# Varying a minibinder against a Rhodococcus receiver domain protein

The binder covers a largely helical surface of a cyclic-phosphate processing receiver domain-containing protein from Rhodococcus. One helix runs from a cluster of aspartates into a hydrophobic stretch, with a tryptophan nearby. The 83-residue minibinder lays its strands against this surface.

Target: MLFVDDERPAPDGWALAVDVDDAKLVIAGQILLRDPVAALSLDHDLGYSDTIMPLLIWMRDNEFWPKELYIHTANEDGEEAMLGFIRANAPAGVLRGYGCNFWGTGPDTVIRTWEPRNSR

Starting binder: RRVRIQARPELRAYTLESRDGETLLVIRGRQLDDDGRPTDEPGYAYVFPDGSASVLVDARDIPARMANDADPLDPDAIIEAEV

Predicted starting complex, target first:
């Protein structure tokens, strides 16, 4: 299980990658071990202007998709970009959940947006 | 064009493990210049339990170029990649 985030700690039982290079190293290394990453949870924003999108492109180009893919980002525009890319390129059933609430919790996900403050 | 890296103990190293208990050591290091001096450019290595290793100079190449080498933990170990 691999959790990609530059700020948050990984949940218990998940390995942590803090950038796209670490994520690629872990994903490719687990393929070499013949135990591919089965569950992957992704943040969109990885510090400075870096995003997760190069990892998604790399996964498409190398034809790697986990059995379970989750999105745990607070960036609503980034989340929409990731969802669009995954729907267009990943096998059916790969995306299992998305939302911003991953303070050490599992990937059971509700979309949570705080950005437009639309409470009445 | 040939590229060499040297693993550095102060850089990140971590172990991957399969569910069957097989392990793979991941080392982040620095590329060396033609005089053998470390540069600021990153390089990466996998070290397998049988002692073989693969050295990667660009994360884009990670999935396709896992060559087996005989001396994986030698800090002077050099794998050449064509650019």
């Amino acid at each position: 299980m691999l959790f990609v985030d530059d700020e948050r700690p990984a949940p218990d039982g998940w390995a942590l990658a803090v950038d796209v290079d670490d994520a690629k190293l872990v994903i490719a290394g687990q393929i070499l071990l013949r135990d591919p990453v089965a569950a992957l949870s992704l943040d969109h924003d990885l510090g400075y202007s870096d995003t997760i999108m190069p990892l998604l492109i790399w996964m498409r180009d190398n034809e790697f998709w986990p059995k379970e893919l989750y999105i745990h980002t607070a960036n609503e525009d980034g989340e929409e970009a990731m969802l669009g890319f995954i729907r267009a390129n990943a096998p059916a059933g790969v995306l299992r959940g998305y939302g911003c609430n991953f303070w050490g919790t599992g990937p059971d996900t509700v979309i949570r947006t705080w950005e437009p403050r639309n409470s009445r | 064009r040939r590229v060499r890296i040297q693993a550095r103990p102060e850089l990140r190293a971590y172990t991957l493990e399969s569910r069957d208990g097989e392990t793979l050591l991941v080392i982040r290091g620095r590329q060396l210049d033609d005089d053998g001096r470390p540069t600021d450019e990153p390089g990466y290595a996998y070290v397998f339990p049988d002692g073989s290793a693969s050295v990667l100079v660009d994360a884009r190449d990670i999935p396709a170029r896992m060559a087996n080498d005989a001396d994986p933990l030698d800090p002077d170990a050099i794998i050449e990649a064509e650019v």

All structures and binding effects described here are computed, not measured. Residues belong to the binder unless assigned to the target, and the parent is the best design so far.

## R19P/V26A/A59G

R19 forms a salt bridge and a backbone hydrogen bond with target D35, while V26 touches target L25 and A59 target D21. In the prediction, the change seems to help, and this mutant becomes the parent.

P19 keeps only packing against target D35, A26 still meets target L25, and G59 grazes target N62 and F64. The binder shifts, bringing R12 and Y14 against target D22. Smaller side chains may permit this resettling, but no mutation can be credited alone.

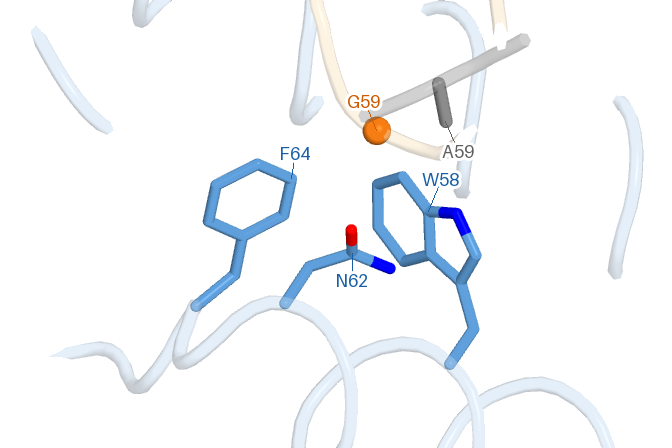
A59G near target W58, N62 and F64, with the old binder overlaid on the new pose (old side chain gray, new orange, target blue). Only one of the repeated predictions is pictured each time, with dashes for its possible hydrogen bonds; the text goes by what most predictions agree on, which may be fewer bonds.

## L16P/D61P

L16 rests on target V26 and G29, and D61 on target L32. This mutant is predicted to bind more loosely than the parent.

P16 meets target L33 instead, while P61 stays on target L32. Proline lacks a backbone amide hydrogen, so both mutations may disturb their strands.

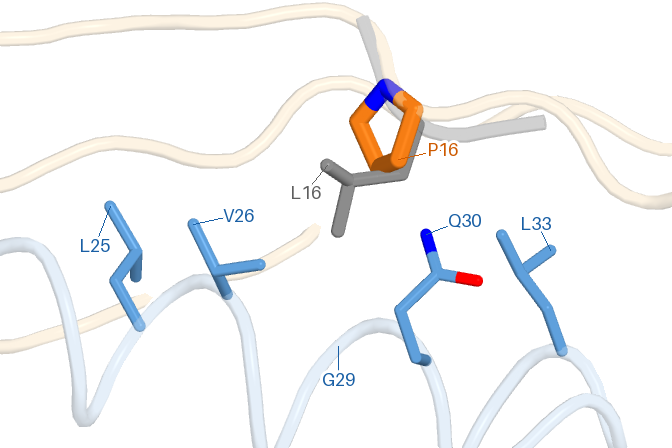
L16P beside target V26, G29 and L33.

## A13D/E17N/P19K

A13 has no lasting contact, E17 skims target Q30, L33 and D35, and P19 touches target D35. The mutant is modelled as about as good a binder as the parent, which stays.

N17 makes a backbone hydrogen bond to target Q30, and K19 restores the salt bridge to target D35. Competition from water may cancel the benefit.

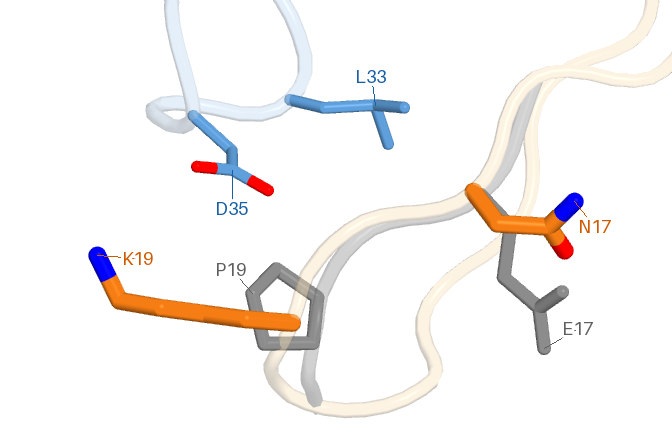
E17N and P19K near target L33 and D35.

## Y14F/E17V/R28Y/Y46F

Y14 hydrogen-bonds to target L16 and D22, and Y46 to the backbone of target L25 and G29. E17 is peripheral, while R28 pairs with target D19, D21 and D22. With these mutations in place, expected affinity is about unchanged, and the parent stays.

Those polar bonds vanish, but all three rings pack against the helix. R12 gains a salt bridge to target D19, which may compensate.

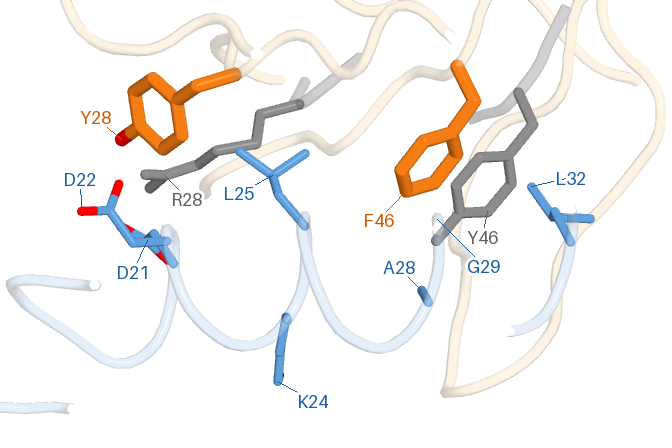
Y46F and R28Y along target D21, L25, G29 and L32.

## R28L/Y46F

R28 faces the target's aspartate cluster, and Y46 covers target L25, A28, G29 and L32. The change seems to do little to predicted binding and is not kept.

L28 touches target D21, and F46 preserves the ring's packing. This parent apparently can spare both the arginine's charge and the tyrosine's hydroxyl.

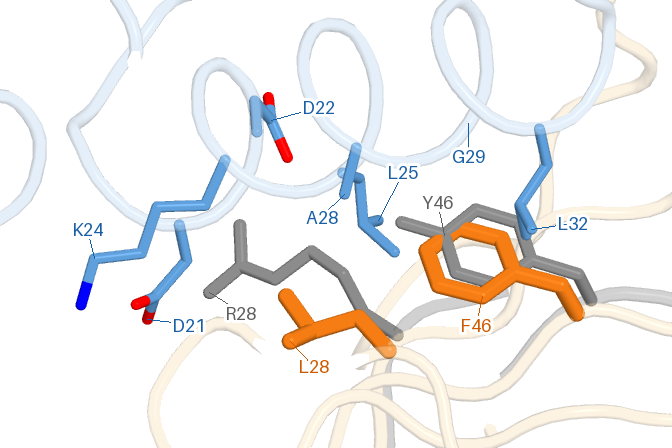
Y46F and R28L with target D21, D22, L25 and L32.

## I27E/D61I

I27 grazes target L25, and D61 lies against target L32. This mutant is predicted to bind more tightly and becomes the parent.

I61 spreads over target A28, I31 and L32, and L56 gains target W58, while E27 remains marginal. Replacing a carboxylate on a hydrophobic patch is the likely benefit, although neither mutation is tested alone.

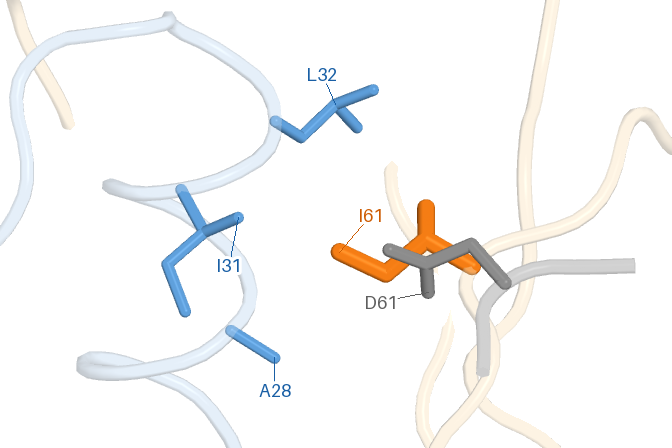
D61I against target A28, I31 and L32.

## T15M/L16A/Y46Q

T15 has no stable contact, L16 covers target V26 and G29, and Y46 spans the helix from target L25 to L32. The mutant is modelled as a far worse binder than the parent.

No reliable bound arrangement emerges. Losing both a leucine and an aromatic ring plausibly strips too much hydrophobic cover from the helix.

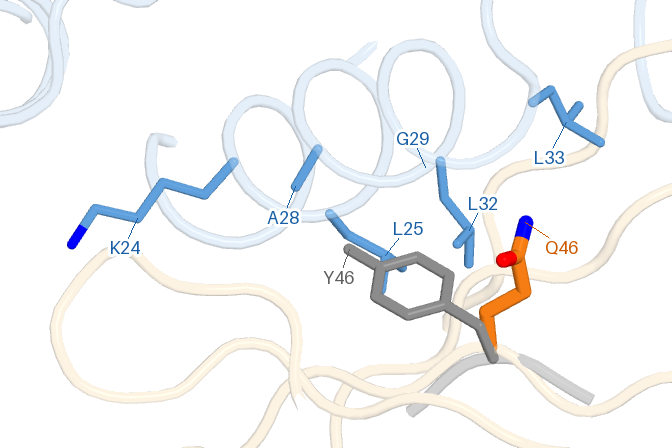
Y46Q overlaid on the parent's pose, near target L25, A28, G29 and L32.

## T15G/E17D/Y44F/L56I

T15 and E17 make little or no contact. Y44 hydrogen-bonds to target D21, and L56 touches target A28 and W58. Once these mutations are present, expected affinity is lower.

F44 loses target D21, I56 loses target W58, and I61 slips off target A28 and I31. Any of these losses could matter, and glycine may also loosen its strand.

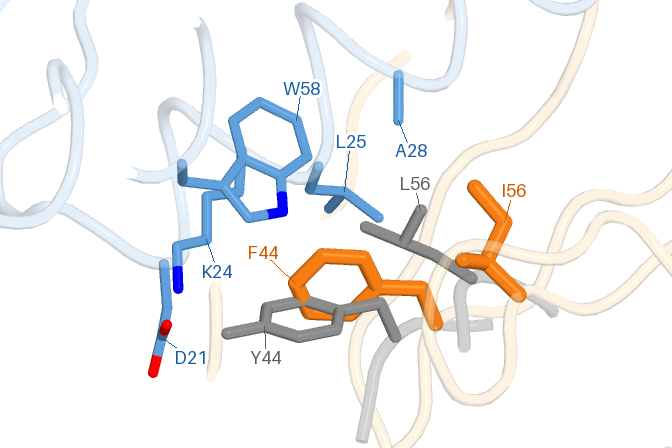
Y44F and L56I with target D21, K24, A28 and W58.

## A13V/T15Y/E22W/E27I

A13 and T15 lack lasting contacts, E22 touches target L33, and E27 grazes target L25. The change seems to improve predicted binding, and the mutant becomes the parent, with its original I27 back.

W22 lies on target L33, probably a better partner for an indole than for a carboxylate. Y46 regains its hydrogen bond to target G29. V13 and Y15 stay off the target but may stabilize their strand, so the credit cannot be assigned.

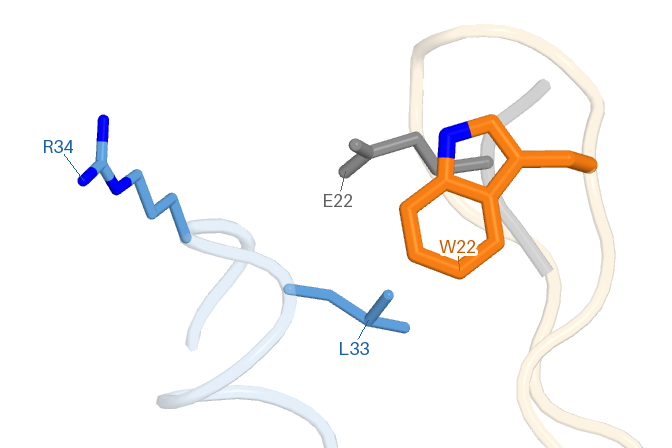
E22W beside target L33 and R34.

## L16S/A45K/L56A

L16 sits on target G29, A45 skims target L25, and L56 meets target A28 and W58. This mutant is predicted to bind far more loosely.

Its placement on the target is uncertain. Shortening both leucines probably removes useful packing, though the lysine may also contribute.

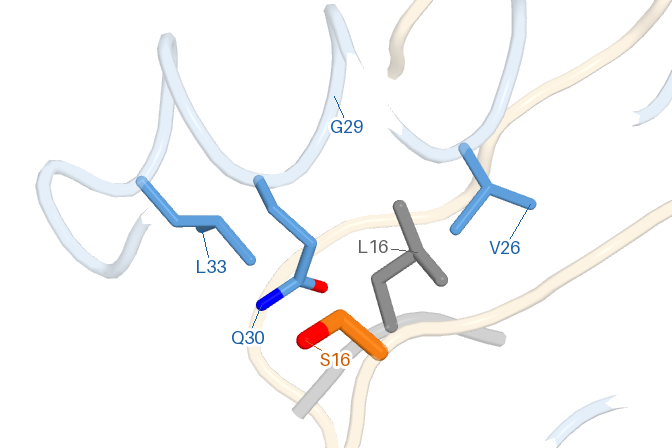
L16S overlaid on the parent's pose, near target V26, G29 and L33.

## L16M/R28M/A45G/L56K

L16 and L56 contact the target's hydrophobic stretch, R28 pairs with its aspartates, and A45 grazes target L25. The mutant is modelled as a far worse binder.

No dependable pose is available to explain why. Lysine may suit the pocket by target W58 poorly, and glycine may weaken the sheet.

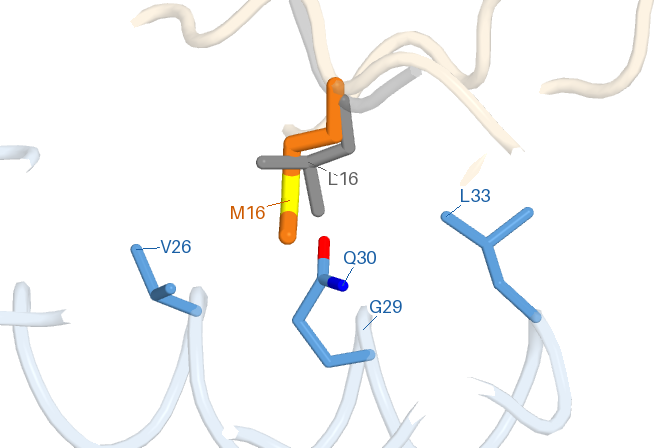
L16M overlaid on the parent's pose, near target V26, G29 and Q30.

## Y46F/L73A

Y46 hydrogen-bonds to the backbone of target L25 and G29, while L73 lies in a loop without steady contact. With both mutations, expected affinity is much lower.

F46 loses those bonds but retains its packing. Since Y46F was tolerated in earlier combinations, the contacts do not explain the drop. L73 may support the fold, or the hydroxyl may matter more in this parent.

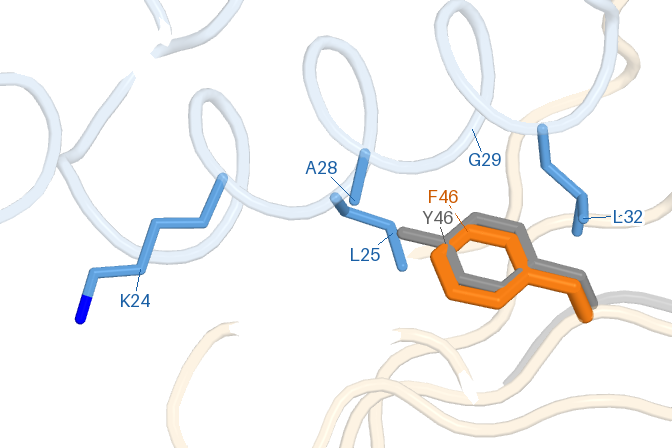
Y46F against target L25, A28, G29 and L32.

## R28D/Y44F

R28 bridges to target D19, D21 and D22, and Y44 hydrogen-bonds to target D21. The change seems to hurt predicted binding greatly.

D28 only skims target L25, and F44 packs without the hydrogen bond. Neutral residues were tolerated at position 28, so repulsion from the aspartates and loss of the Y44 hydroxyl are likely causes.

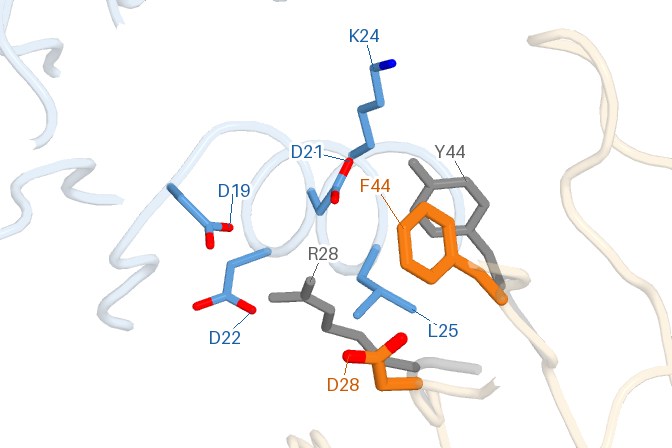
Y44F and R28D near target D19, D21, D22 and L25.

## R12M/Y14I/I27F/L56F

R12 pairs with target D22, Y14 bonds to the backbone of target L16, I27 grazes target L25, and L56 touches target A28 and W58. This mutant is predicted to bind far more loosely.

M12 loses the salt bridge, and I14 loses both the hydrogen bond and contact with target D22. F27 and F56 keep their predecessors' partners. A weaker hold around target D22 may be responsible, as may crowding by the new rings.

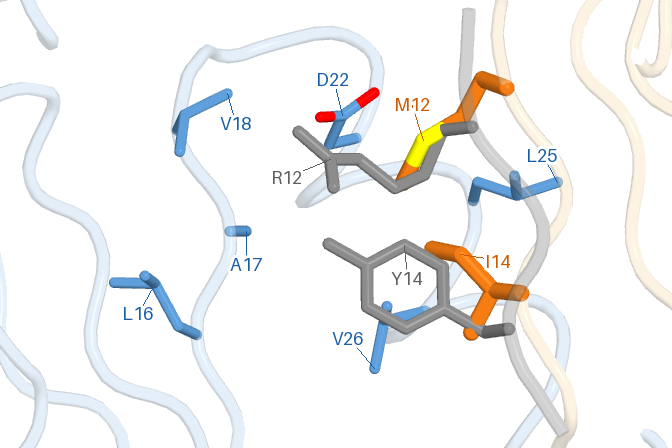
Y14I and R12M near target L16, D22, L25 and V26.

## E17W/A26M/R28K

E17 skims target L33, A26 touches target L25, and R28 engages the target's aspartates. The mutant is modelled as a far worse binder.

W17 finds no steady partner, K28 misses target D21, and M26 reaches target L25 and V26. L16, P19 and W22 all lose contacts, suggesting that the longer methionine props the sheet away from the helix.

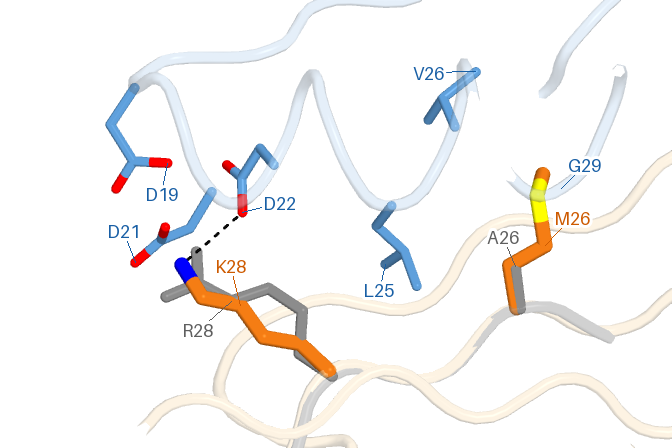
R28K and A26M near target D19, D21, D22 and L25, with the old binder overlaid on the new pose.

## R28L/Y44L

R28 and Y44 both make polar bonds to target D21. Once both are leucine, expected affinity is much lower.

L28 hardly reaches the target, and L44 keeps only target K24 and L25. R28L was tolerated earlier with Y44 present, which points to loss of the tyrosine, or of both polar partners together.

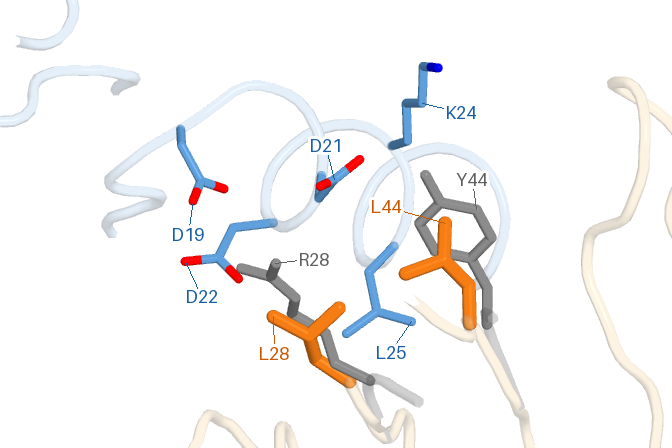
Y44L and R28L with target D21, D22, K24 and L25.

## Y14N/S18M/W22M/I61L

Y14 contacts target L16, D22, L25 and V26. S18 grazes target L33, W22 rests on it, and I61 covers target A28, I31 and L32. The change seems to weaken predicted binding sharply.

N14 loses target L16 and D22, M22 leaves target L33, and L61 loses target A28, while M18 stays marginal. These scattered losses probably add up.

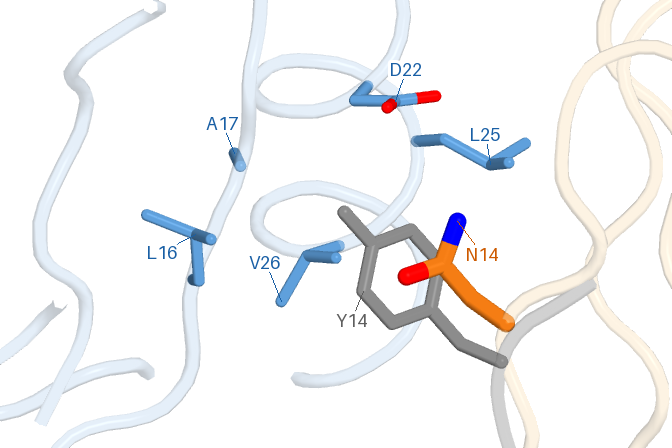
Y14N near target L16, D22, L25 and V26.

## The resulting design

The best design is the A13V/T15Y/E22W/E27I mutant, which differs from the start by A13V/T15Y/R19P/E22W/V26A/A59G/D61I. It is predicted to bind far better than the start, with a confidently modelled interface.

Final binder: RRVRIQARPELRVYYLESPDGWTLLAIRGRQLDDDGRPTDEPGYAYVFPDGSASVLVDGRIIPARMANDADPLDPDAIIEAEV

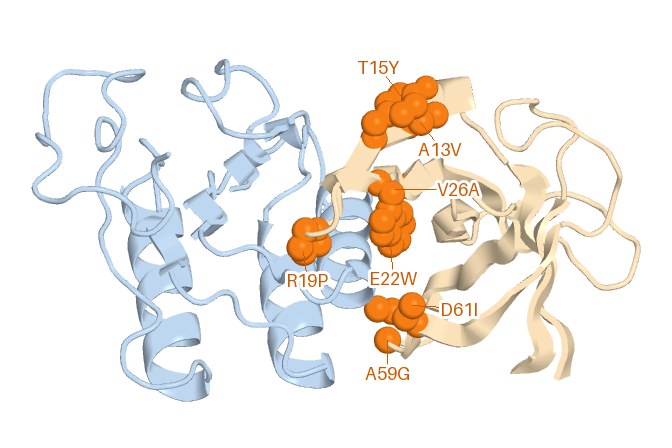
The final complex, with the target pale blue, the binder pale orange and side chains that differ from the start as orange spheres.

The predictions favor broad hydrophobic cover from target L25 to L33: L16 and the Y46 ring over target G29, L56 against target A28 and W58, I61 on target I31 and L32, and W22 on target L33. L24 and F48 add contact with target L32, and a small residue appears to suit position 26.

At the acidic end, they favor tyrosines at 14 and 44, supported by R12 and R28. Some polar bonds there appear dispensable, but every mutant lacking Y44 fares worse. Restoring the salt bridge to target D35 brings no evident gain.

Because mutations come in groups, the cautions are inferences. The predictions disfavor proline or glycine introduced into strands, negative charge facing the aspartates, and replacement of L16 or L56. They also suggest care with residues such as L73, which may matter without touching the target.